# Editing a minibinder against a STAS domain-containing protein

The target is a STAS domain-containing protein.

Target sequence: MTAPHPTGVHAAPDPETATLTVRVTGELDDACGAELIAVVAAHLTGPAAPSAVRLDFGGLAGIDPLGLAALLMVRRHCAAAGAVLRLDGRPPFLERRLRRTNVFDHLTGA

Starting binder: DEYEREKRRLRRELKKDPNSVETYIKLLRAIFKDFGEPERFERFLRKAKRDPKARKYFREILLILRDFLLTFVRKEKAKQ

Predicted complex (target, then binder):
Amino acid sequence: MTAPHPTGVHAAPDPETATLTVRVTGELDDACGAELIAVVAAHLTGPAAPSAVRLDFGGLAGIDPLGLAALLMVRRHCAAAGAVLRLDGRPPFLERRLRRTNVFDHLTGA
Amino acid sequence: DEYEREKRRLRRELKKDPNSVETYIKLLRAIFKDFGEPERFERFLRKAKRDPKARKYFREILLILRDFLLTFVRKEKAKQ
Repeated sequence: MTAPHPTGVHAAPDPETATLTVRVTGELDDACGAELIAVVAAHLTGPAAPSAVRLDFGGLAGIDPLGLAALLMVRRHCAAAGAVLRLDGRPPFLERRLRRTNVFDHLTGA
Repeated sequence: DEYEREKRRLRRELKKDPNSVETYIKLLRAIFKDFGEPERFERFLRKAKRDPKARKYFREILLILRDFLLTFVRKEKAKQ
């Protein structure tokens, strides 16, 4: 009876490790992607800007190509700010999408 | 694989014309098809025709795809 995972972007900065964790839930599409970019960019340009951005996909239920483009845009912001981007909690469907489009190596710097 | 063939073809087109909007639209359409979501791409195109915010976001997506594809071109040159 519980509703599907609601789409959301939840930022949790940790000044001790200079790391911004952003948990992305539900469907990562054009709307969620825009919010994700805005949240990350705001933290990267704000006070106590992190040196690492960790995207946590543990609650992700889906992604489309507009969501993949959003990840590329997040990487651009991180690179401009000198921050490391990490992709954690990736479910198997996300692993397949990232590898098939060659986005994974680009996002991780491999 | 249809996506890998299309990606190779588009890389050749980009060497000739790196700013071809048509080429980036073809890539985005191919990616949606590979995801099993071709109708979602067409719906987004219809929205972009009618909504200036969606149109602006569509342009940003095309620009990020250009930068992404140029990374592949640089990797290929480094392997020569």

All structures and outcomes here are computed predictions about the interface, and none has been checked by experiment.

## Tyr57His and Glu60Met

In the starting binder, the first template, Tyr57 rests on target Asp30 and Met73, and Glu60 grazes that methionine. What do Tyr57His and Glu60Met do?

Prediction: They are expected to make little difference, and the template stays. His57 hydrogen-bonds to target Asp30, perhaps making up for the lost packing, while Met60 finds no lasting partner.

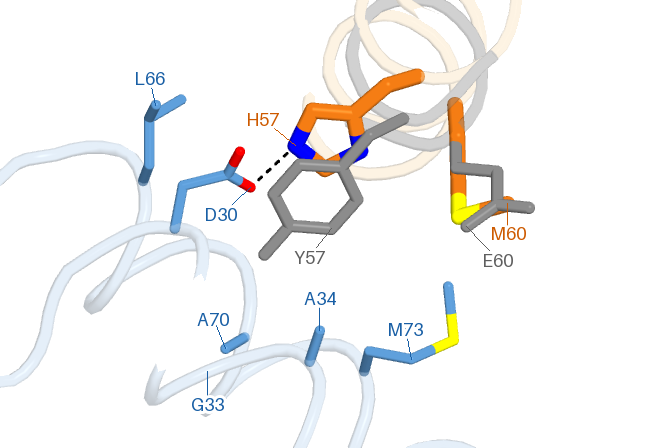
Tyr57His and Glu60Met near target Asp30 and Met73, with old side chains gray, new ones orange and target residues blue. Only one of the repeated predictions is pictured each time, with dashes for its possible hydrogen bonds; the text goes by what most predictions agree on, which may be fewer bonds.

## Lys7Ile and Phe35Asp

Binder Lys7 brushes target Asn102, while Phe35 lies against target Asp64, Pro65, Leu68 and Arg97. How do Lys7Ile and Phe35Asp fare?

Prediction: Modelled stability is about the same, and neither edit is kept. The binder shifts, with Ile7 grazing target Arg100 and Asp35 forming salt bridges to target Arg96, Arg97 and Arg100. Charge pairing may offset the missing ring.

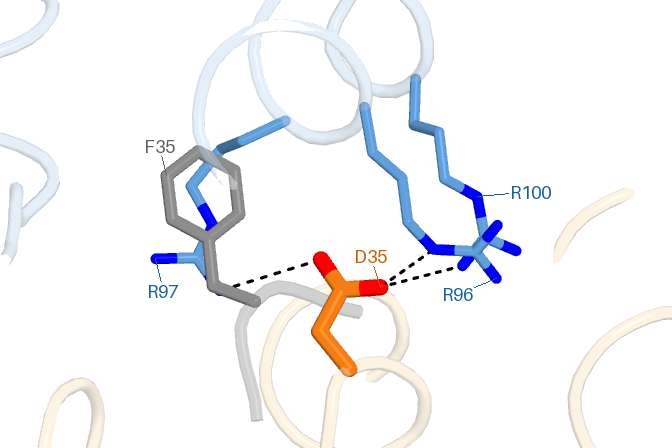
Phe35Asp with target Arg96, Arg97 and Arg100, the old binder overlaid on the new pose.

## Phe35Ala and Tyr57Phe

Binder Phe35 covers the patch around target Pro65, and Tyr57 meets target Asp30 and Met73. What follows from Phe35Ala with Tyr57Phe?

Prediction: The pair is expected to hurt. The binder cannot be placed reliably, so its new contacts are unknown. Losing a whole ring plausibly costs more than losing a hydroxyl, but this step does not separate the two.

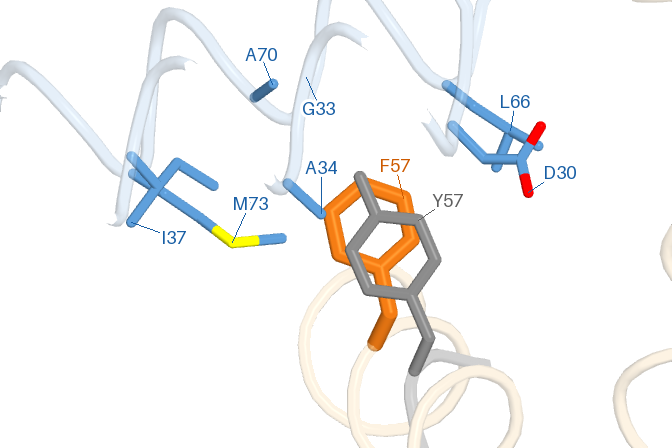
Tyr57Phe near target Asp30, Leu66 and Met73.

## Phe32Asp and Phe44Tyr

Binder Phe32 and Phe44 both touch target Leu66, and Phe32 also meets target Pro65. What is the effect of Phe32Asp and Phe44Tyr?

Prediction: They are predicted to destabilize the complex greatly, and no dependable arrangement emerges. A charge and a hydroxyl probably suit this nonpolar patch poorly, though the share of each is unknown.

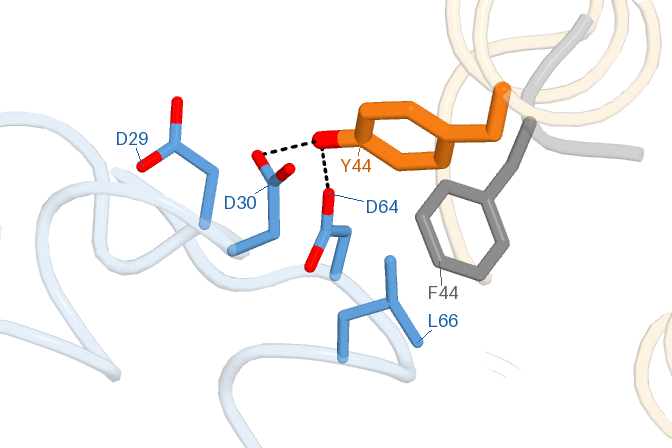
Phe44Tyr beside target Asp30, Asp64 and Leu66.

## Phe35Arg

Binder Phe35 sits among target Asp64, Pro65, Leu68 and Arg97. What happens with Phe35Arg alone?

Prediction: It is expected to hurt badly. The binder has no convincing placement, possibly because the edit removes aromatic packing and brings a positive charge toward the target's arginines.

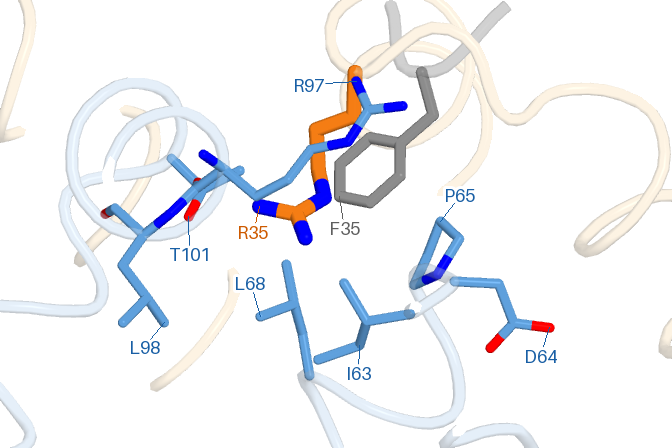
Phe35Arg overlaid on the earlier pose, near target Pro65, Leu68 and Arg97.

## Phe72Asp

Phe72, in the binder's fourth helix, makes no consistent contact with the target. What does Phe72Asp change?

Prediction: The edit is expected to be neutral and is not carried forward. Asp72 hydrogen-bonds to target Asn102, a bond that may gain little over those both groups could make with water.

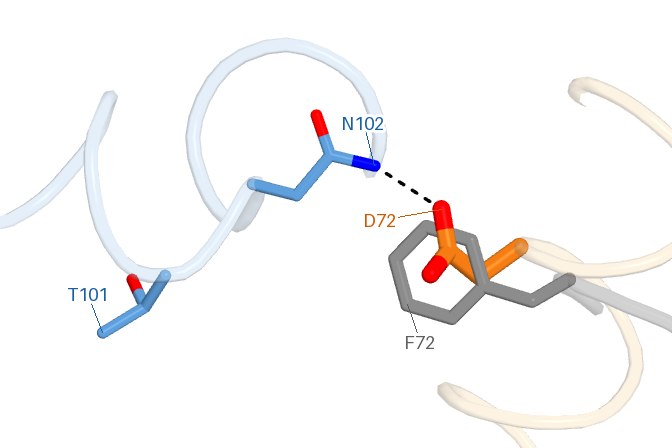
Phe72Asp with target Thr101 and Asn102.

## Phe44Asn

From the binder's third helix, Phe44 leans on target Leu66. How does the complex respond to Phe44Asn?

Prediction: The edit is predicted to destabilize it severely, leaving the binder's position uncertain. A short polar amide probably cannot cover the leucine as the ring does.

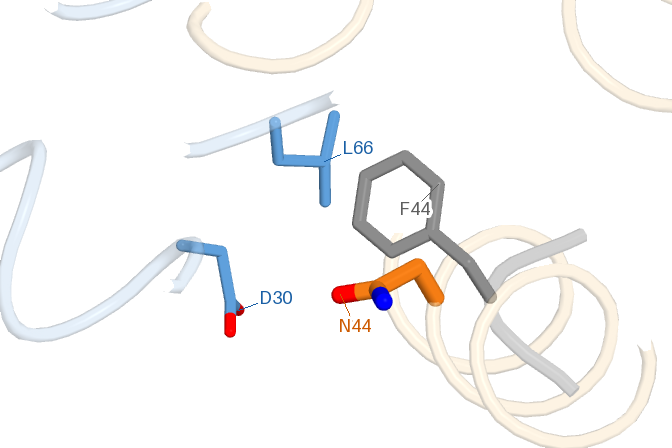
Phe44Asn next to target Asp30 and Leu66.

## Tyr3Phe and Leu69Tyr

Binder Tyr3 rests on target Thr101, while Leu69 has no regular target partner. What comes of Tyr3Phe and Leu69Tyr?

Prediction: Together they are expected to help greatly, and this variant becomes the template. Phe3 only skims target Arg100, and Tyr69 makes no lasting contact. Elsewhere, binder Tyr57 gains packing on target Leu66, and binder Glu60 on target Met73. These modest changes do not explain so large a gain, and neither edit can be credited alone.

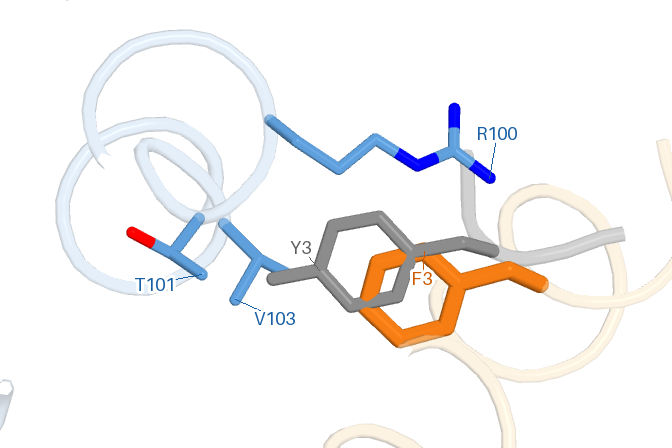
Tyr3Phe near target Arg100, Thr101 and Val103.

## Ile64Ala

Binder Ile64 lies along a target helix, touching its Leu72, Met73 and Arg76. What does Ile64Ala do?

Prediction: It is expected neither to help nor to hurt, so the template keeps isoleucine. Ala64 still reaches target Leu72 and Met73, suggesting that a methyl group is enough here.

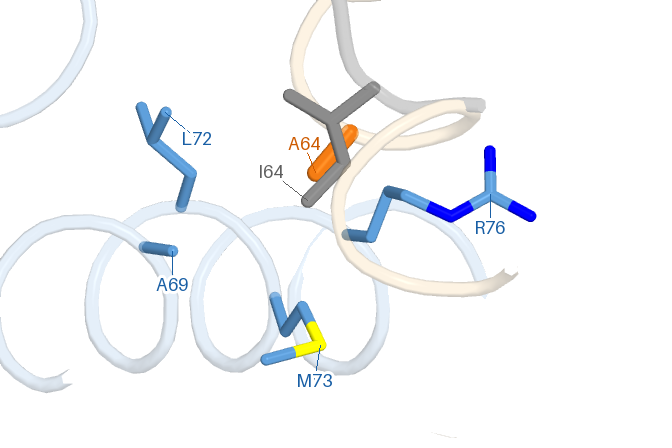
Ile64Ala facing target Leu72, Met73 and Arg76.

## Phe68Ala and Phe72Val

Binder Phe68 touches target Leu72, whereas binder Phe72 has no persistent contact. What happens when Phe68Ala and Phe72Val remove both rings?

Prediction: The pair is predicted to destabilize the complex. Neither new side chain stays in touch with the target, so the packing lost at binder position 68 may go unreplaced in this template.

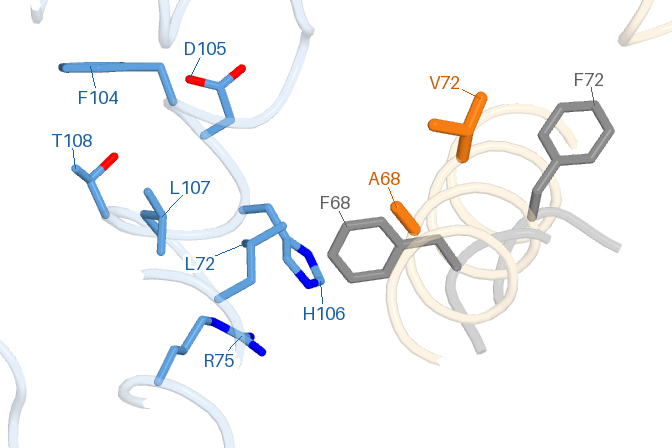
Phe68Ala and Phe72Val near target Leu72, Asp105 and His106.

## Ile61Lys and Phe68Leu

Binder Ile61 sits against target Ala69, and Phe68 against target Leu72. How do Ile61Lys and Phe68Leu fare?

Prediction: They are expected to hurt a great deal. The binder moves, putting Lys61 on target Leu66 and its Leu68 on target Ala69, while binder Phe44 leaves target Leu66. A charge on a nonpolar face may drive the shift, although the edits are not tested separately.

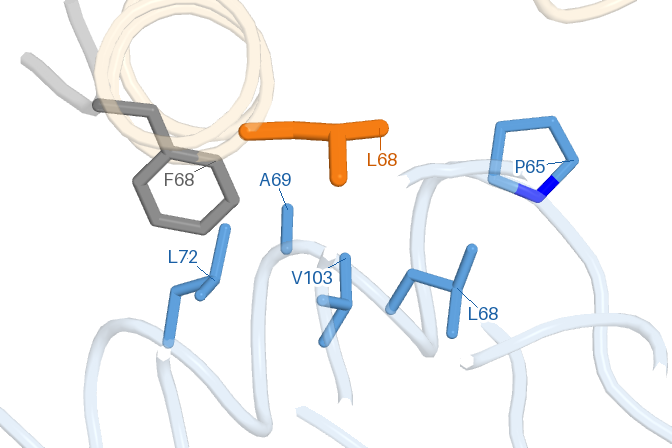
Phe68Leu near target Ala69 and Leu72, the old binder overlaid on the new pose.

## Ile64Ala and Phe72Val

Binder Ile64 contacts target Leu72, Met73 and Arg76, and Phe72 still lacks a regular partner. What results from combining Ile64Ala with Phe72Val?

Prediction: The combination is predicted to stabilize the complex, and both edits enter the template. Ala64 holds on to target Leu72 and Met73, and Val72 meets target His106. Binder Glu4 gains a salt bridge to target Arg100, while binder Lys7 and Arg11 hydrogen-bond to target Asn102. Since Ile64Ala alone is neutral, Val72 seems to matter in its company, perhaps by letting the helices settle differently.

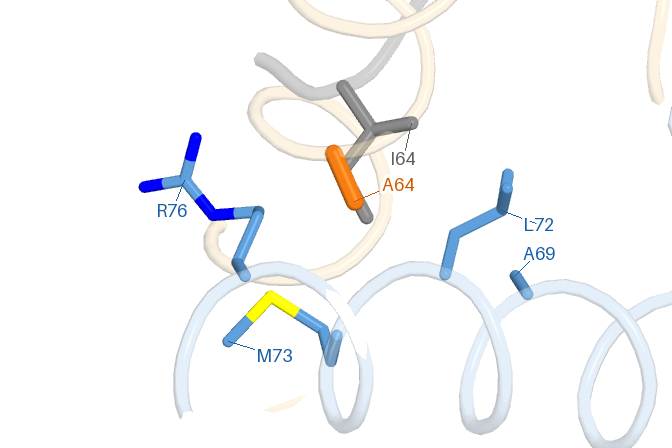
Ile64Ala with target Ala69, Leu72, Met73 and Arg76.

## Asp67Ile

Binder Asp67 lies against target Arg76 and forms a salt bridge with it. What is the effect of Asp67Ile?

Prediction: Computed stability hardly changes, and Asp67 stays. Ile67 still touches the arginine, so nonpolar contact may substitute for the charge pair.

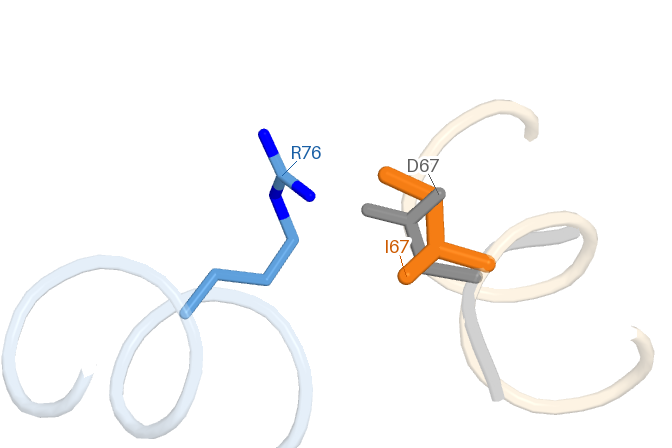
Asp67Ile beside target Arg76.

## Phe32Glu and Asp34Gln

Binder Phe32 covers target Asp64, Pro65 and Leu66, while Asp34 forms a salt bridge with target Arg100. What do Phe32Glu and Asp34Gln bring?

Prediction: These edits are expected to hurt. Glu32 retains only target Pro65, and Gln34 touches target Arg100 without pairing charges. Reduced nonpolar cover, the missing salt bridge or both could be responsible.

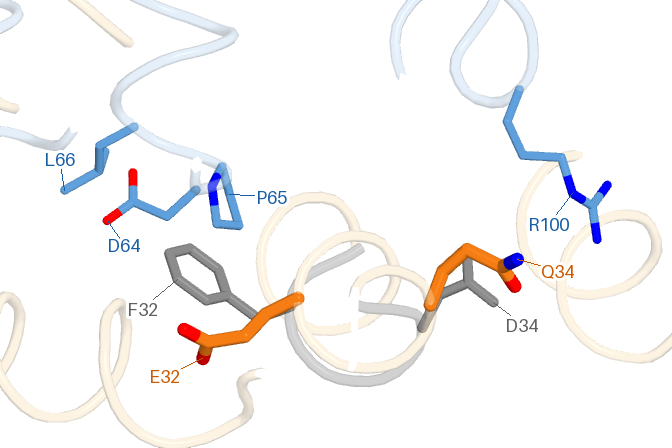
Phe32Glu and Asp34Gln with target Asp64, Pro65, Leu66 and Arg100.

## Ile31Val

Binder Ile31 spans target Pro65 and Thr101. What happens when Ile31Val shortens it?

Prediction: No appreciable effect is expected, and the template is unchanged. Val31 keeps target Pro65 but loses target Thr101, which suggests that the latter contact is dispensable here.

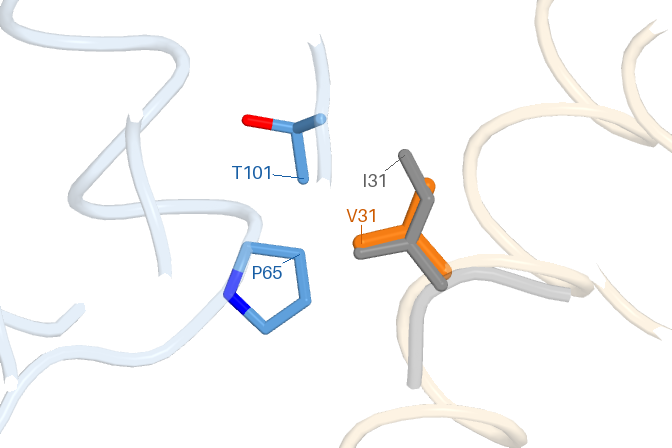
Ile31Val with target Pro65 and Thr101.

## Arg11Met and Glu37Lys

Binder Arg11 hydrogen-bonds to target Asn102, and Glu37, in a binder loop, sits near the like charge of target Asp64. How do Arg11Met and Glu37Lys turn out?

Prediction: They are predicted to destabilize the complex. Met11 loses touch with the target, and Lys37 only brushes target Asp64. The charge reversal yields no salt bridge, so it may fail to repay the lost hydrogen bond.

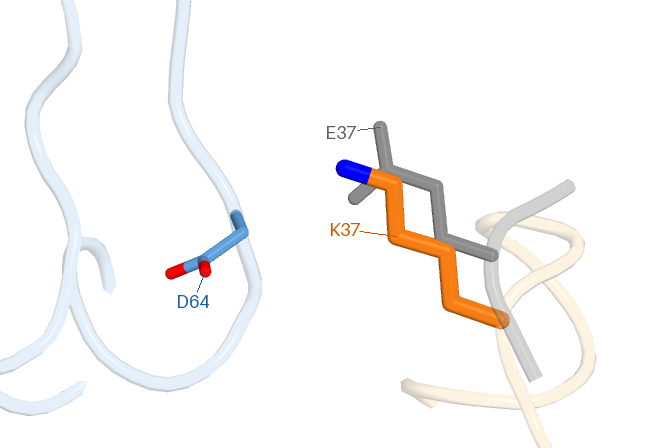
Glu37Lys near target Asp64.

## Phe44Lys and Tyr57Lys

Binder Phe44 and Tyr57 both rest on target Asp30 and Leu66. The tyrosine also reaches target Ala34 and Ile37 and hydrogen-bonds to the backbone of target Leu66. What follows from Phe44Lys and Tyr57Lys?

Prediction: The two lysines are expected to hurt. Lys44 still touches target Leu66, but Lys57 has no lasting contact. Flexible charged chains probably cover this surface less well than rings do, even with an aspartate nearby.

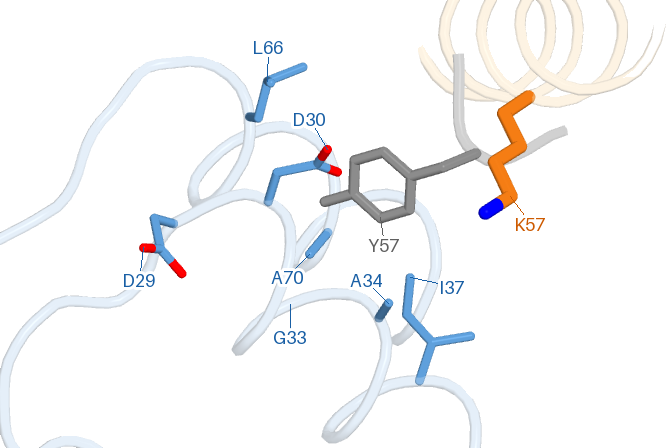
Tyr57Lys near target Asp30, Ala34, Ile37 and Leu66.

## Phe68Ala

Binder Phe68 now contacts target Leu72, Asn102, Val103 and His106. What does Phe68Ala do in this template?

Prediction: It is expected to help, and it is carried forward. Ala68 fits against target Val103 and His106, and binder Asp34 gains a salt bridge to target Arg97. This variant differs from the unfavorable Phe68Ala and Phe72Val step only in having Ala64. The three small side chains may therefore work as a set, allowing a fit that binder Ile64 prevents.

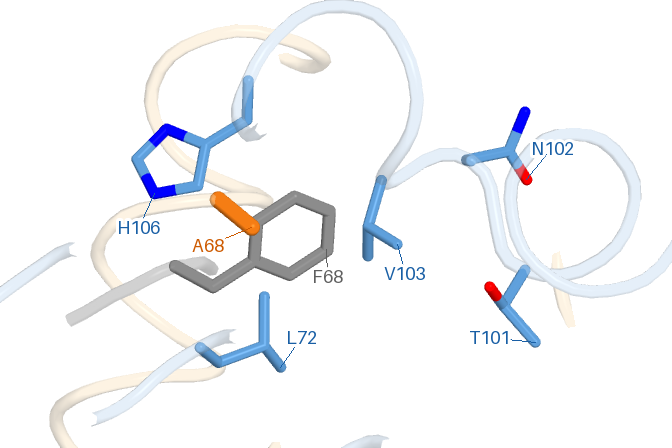
Phe68Ala with target Leu72, Asn102, Val103 and His106.

## Phe35Gln

Binder Phe35 nestles among target Ile63, Asp64, Pro65, Leu68 and Arg97. How does Phe35Gln fare?

Prediction: It is predicted to destabilize the complex sharply. Gln35 touches target Pro65 and Arg97 and hydrogen-bonds to the arginine, which apparently cannot make up for the ring's broader packing.

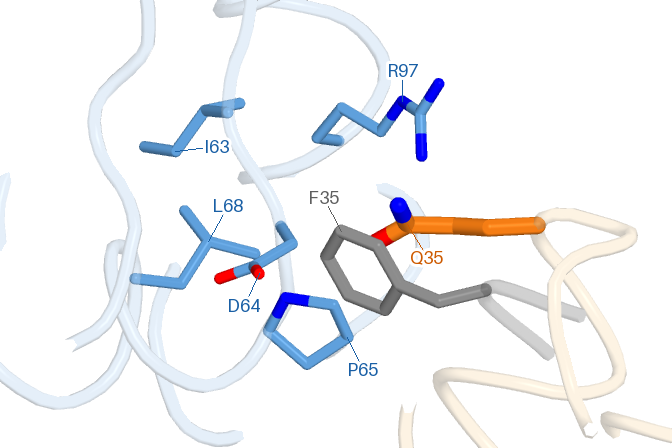
Phe35Gln among target Ile63, Asp64, Pro65, Leu68 and Arg97.

## What does this target want from a binder?

The best design of the series carries Tyr3Phe, Ile64Ala, Phe68Ala, Leu69Tyr and Phe72Val. Its interface is modelled with confidence and predicted to be far better than the starting one.

Final binder: DEFEREKRRLRRELKKDPNSVETYIKLLRAIFKDFGEPERFERFLRKAKRDPKARKYFREILLALRDAYLTVVRKEKAKQ

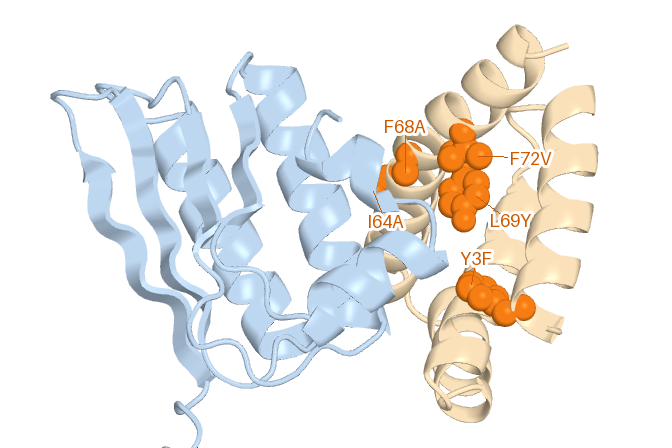
The final complex, with the target pale blue, the binder pale orange and side chains that differ from the start as orange spheres.

The predictions favor phenylalanines at binder positions 32, 35 and 44, covering the target surface around Pro65, Leu66 and Leu68. Single edits support this at 35 and 44, while the evidence at 32 comes from pairs. Polar replacements there are best avoided, though Asp35 is tolerated alongside Ile7 in a shifted pose. Paired edits also argue for keeping a ring at binder position 57 and a nonpolar residue at 61, and against lysine at either.

Along the fourth helix, which faces target Leu72, Met73, Val103 and His106, the predictions prefer small nonpolar side chains at binder positions 64, 68 and 72, with the benefit of each depending on its neighbors. Binder Phe3 and Tyr69 are favored as a pair.

Around this packing, the favored design offers acidic Asp1, Glu4 and Asp34 to target Arg100, and hydrogen bonds from Lys7, Arg11 and Tyr69 to target Asn102. None of these contacts is tested alone, and the salt bridge from binder Asp67 to target Arg76 appears optional. The predictions give little reason to trade the central aromatic packing for another polar bond.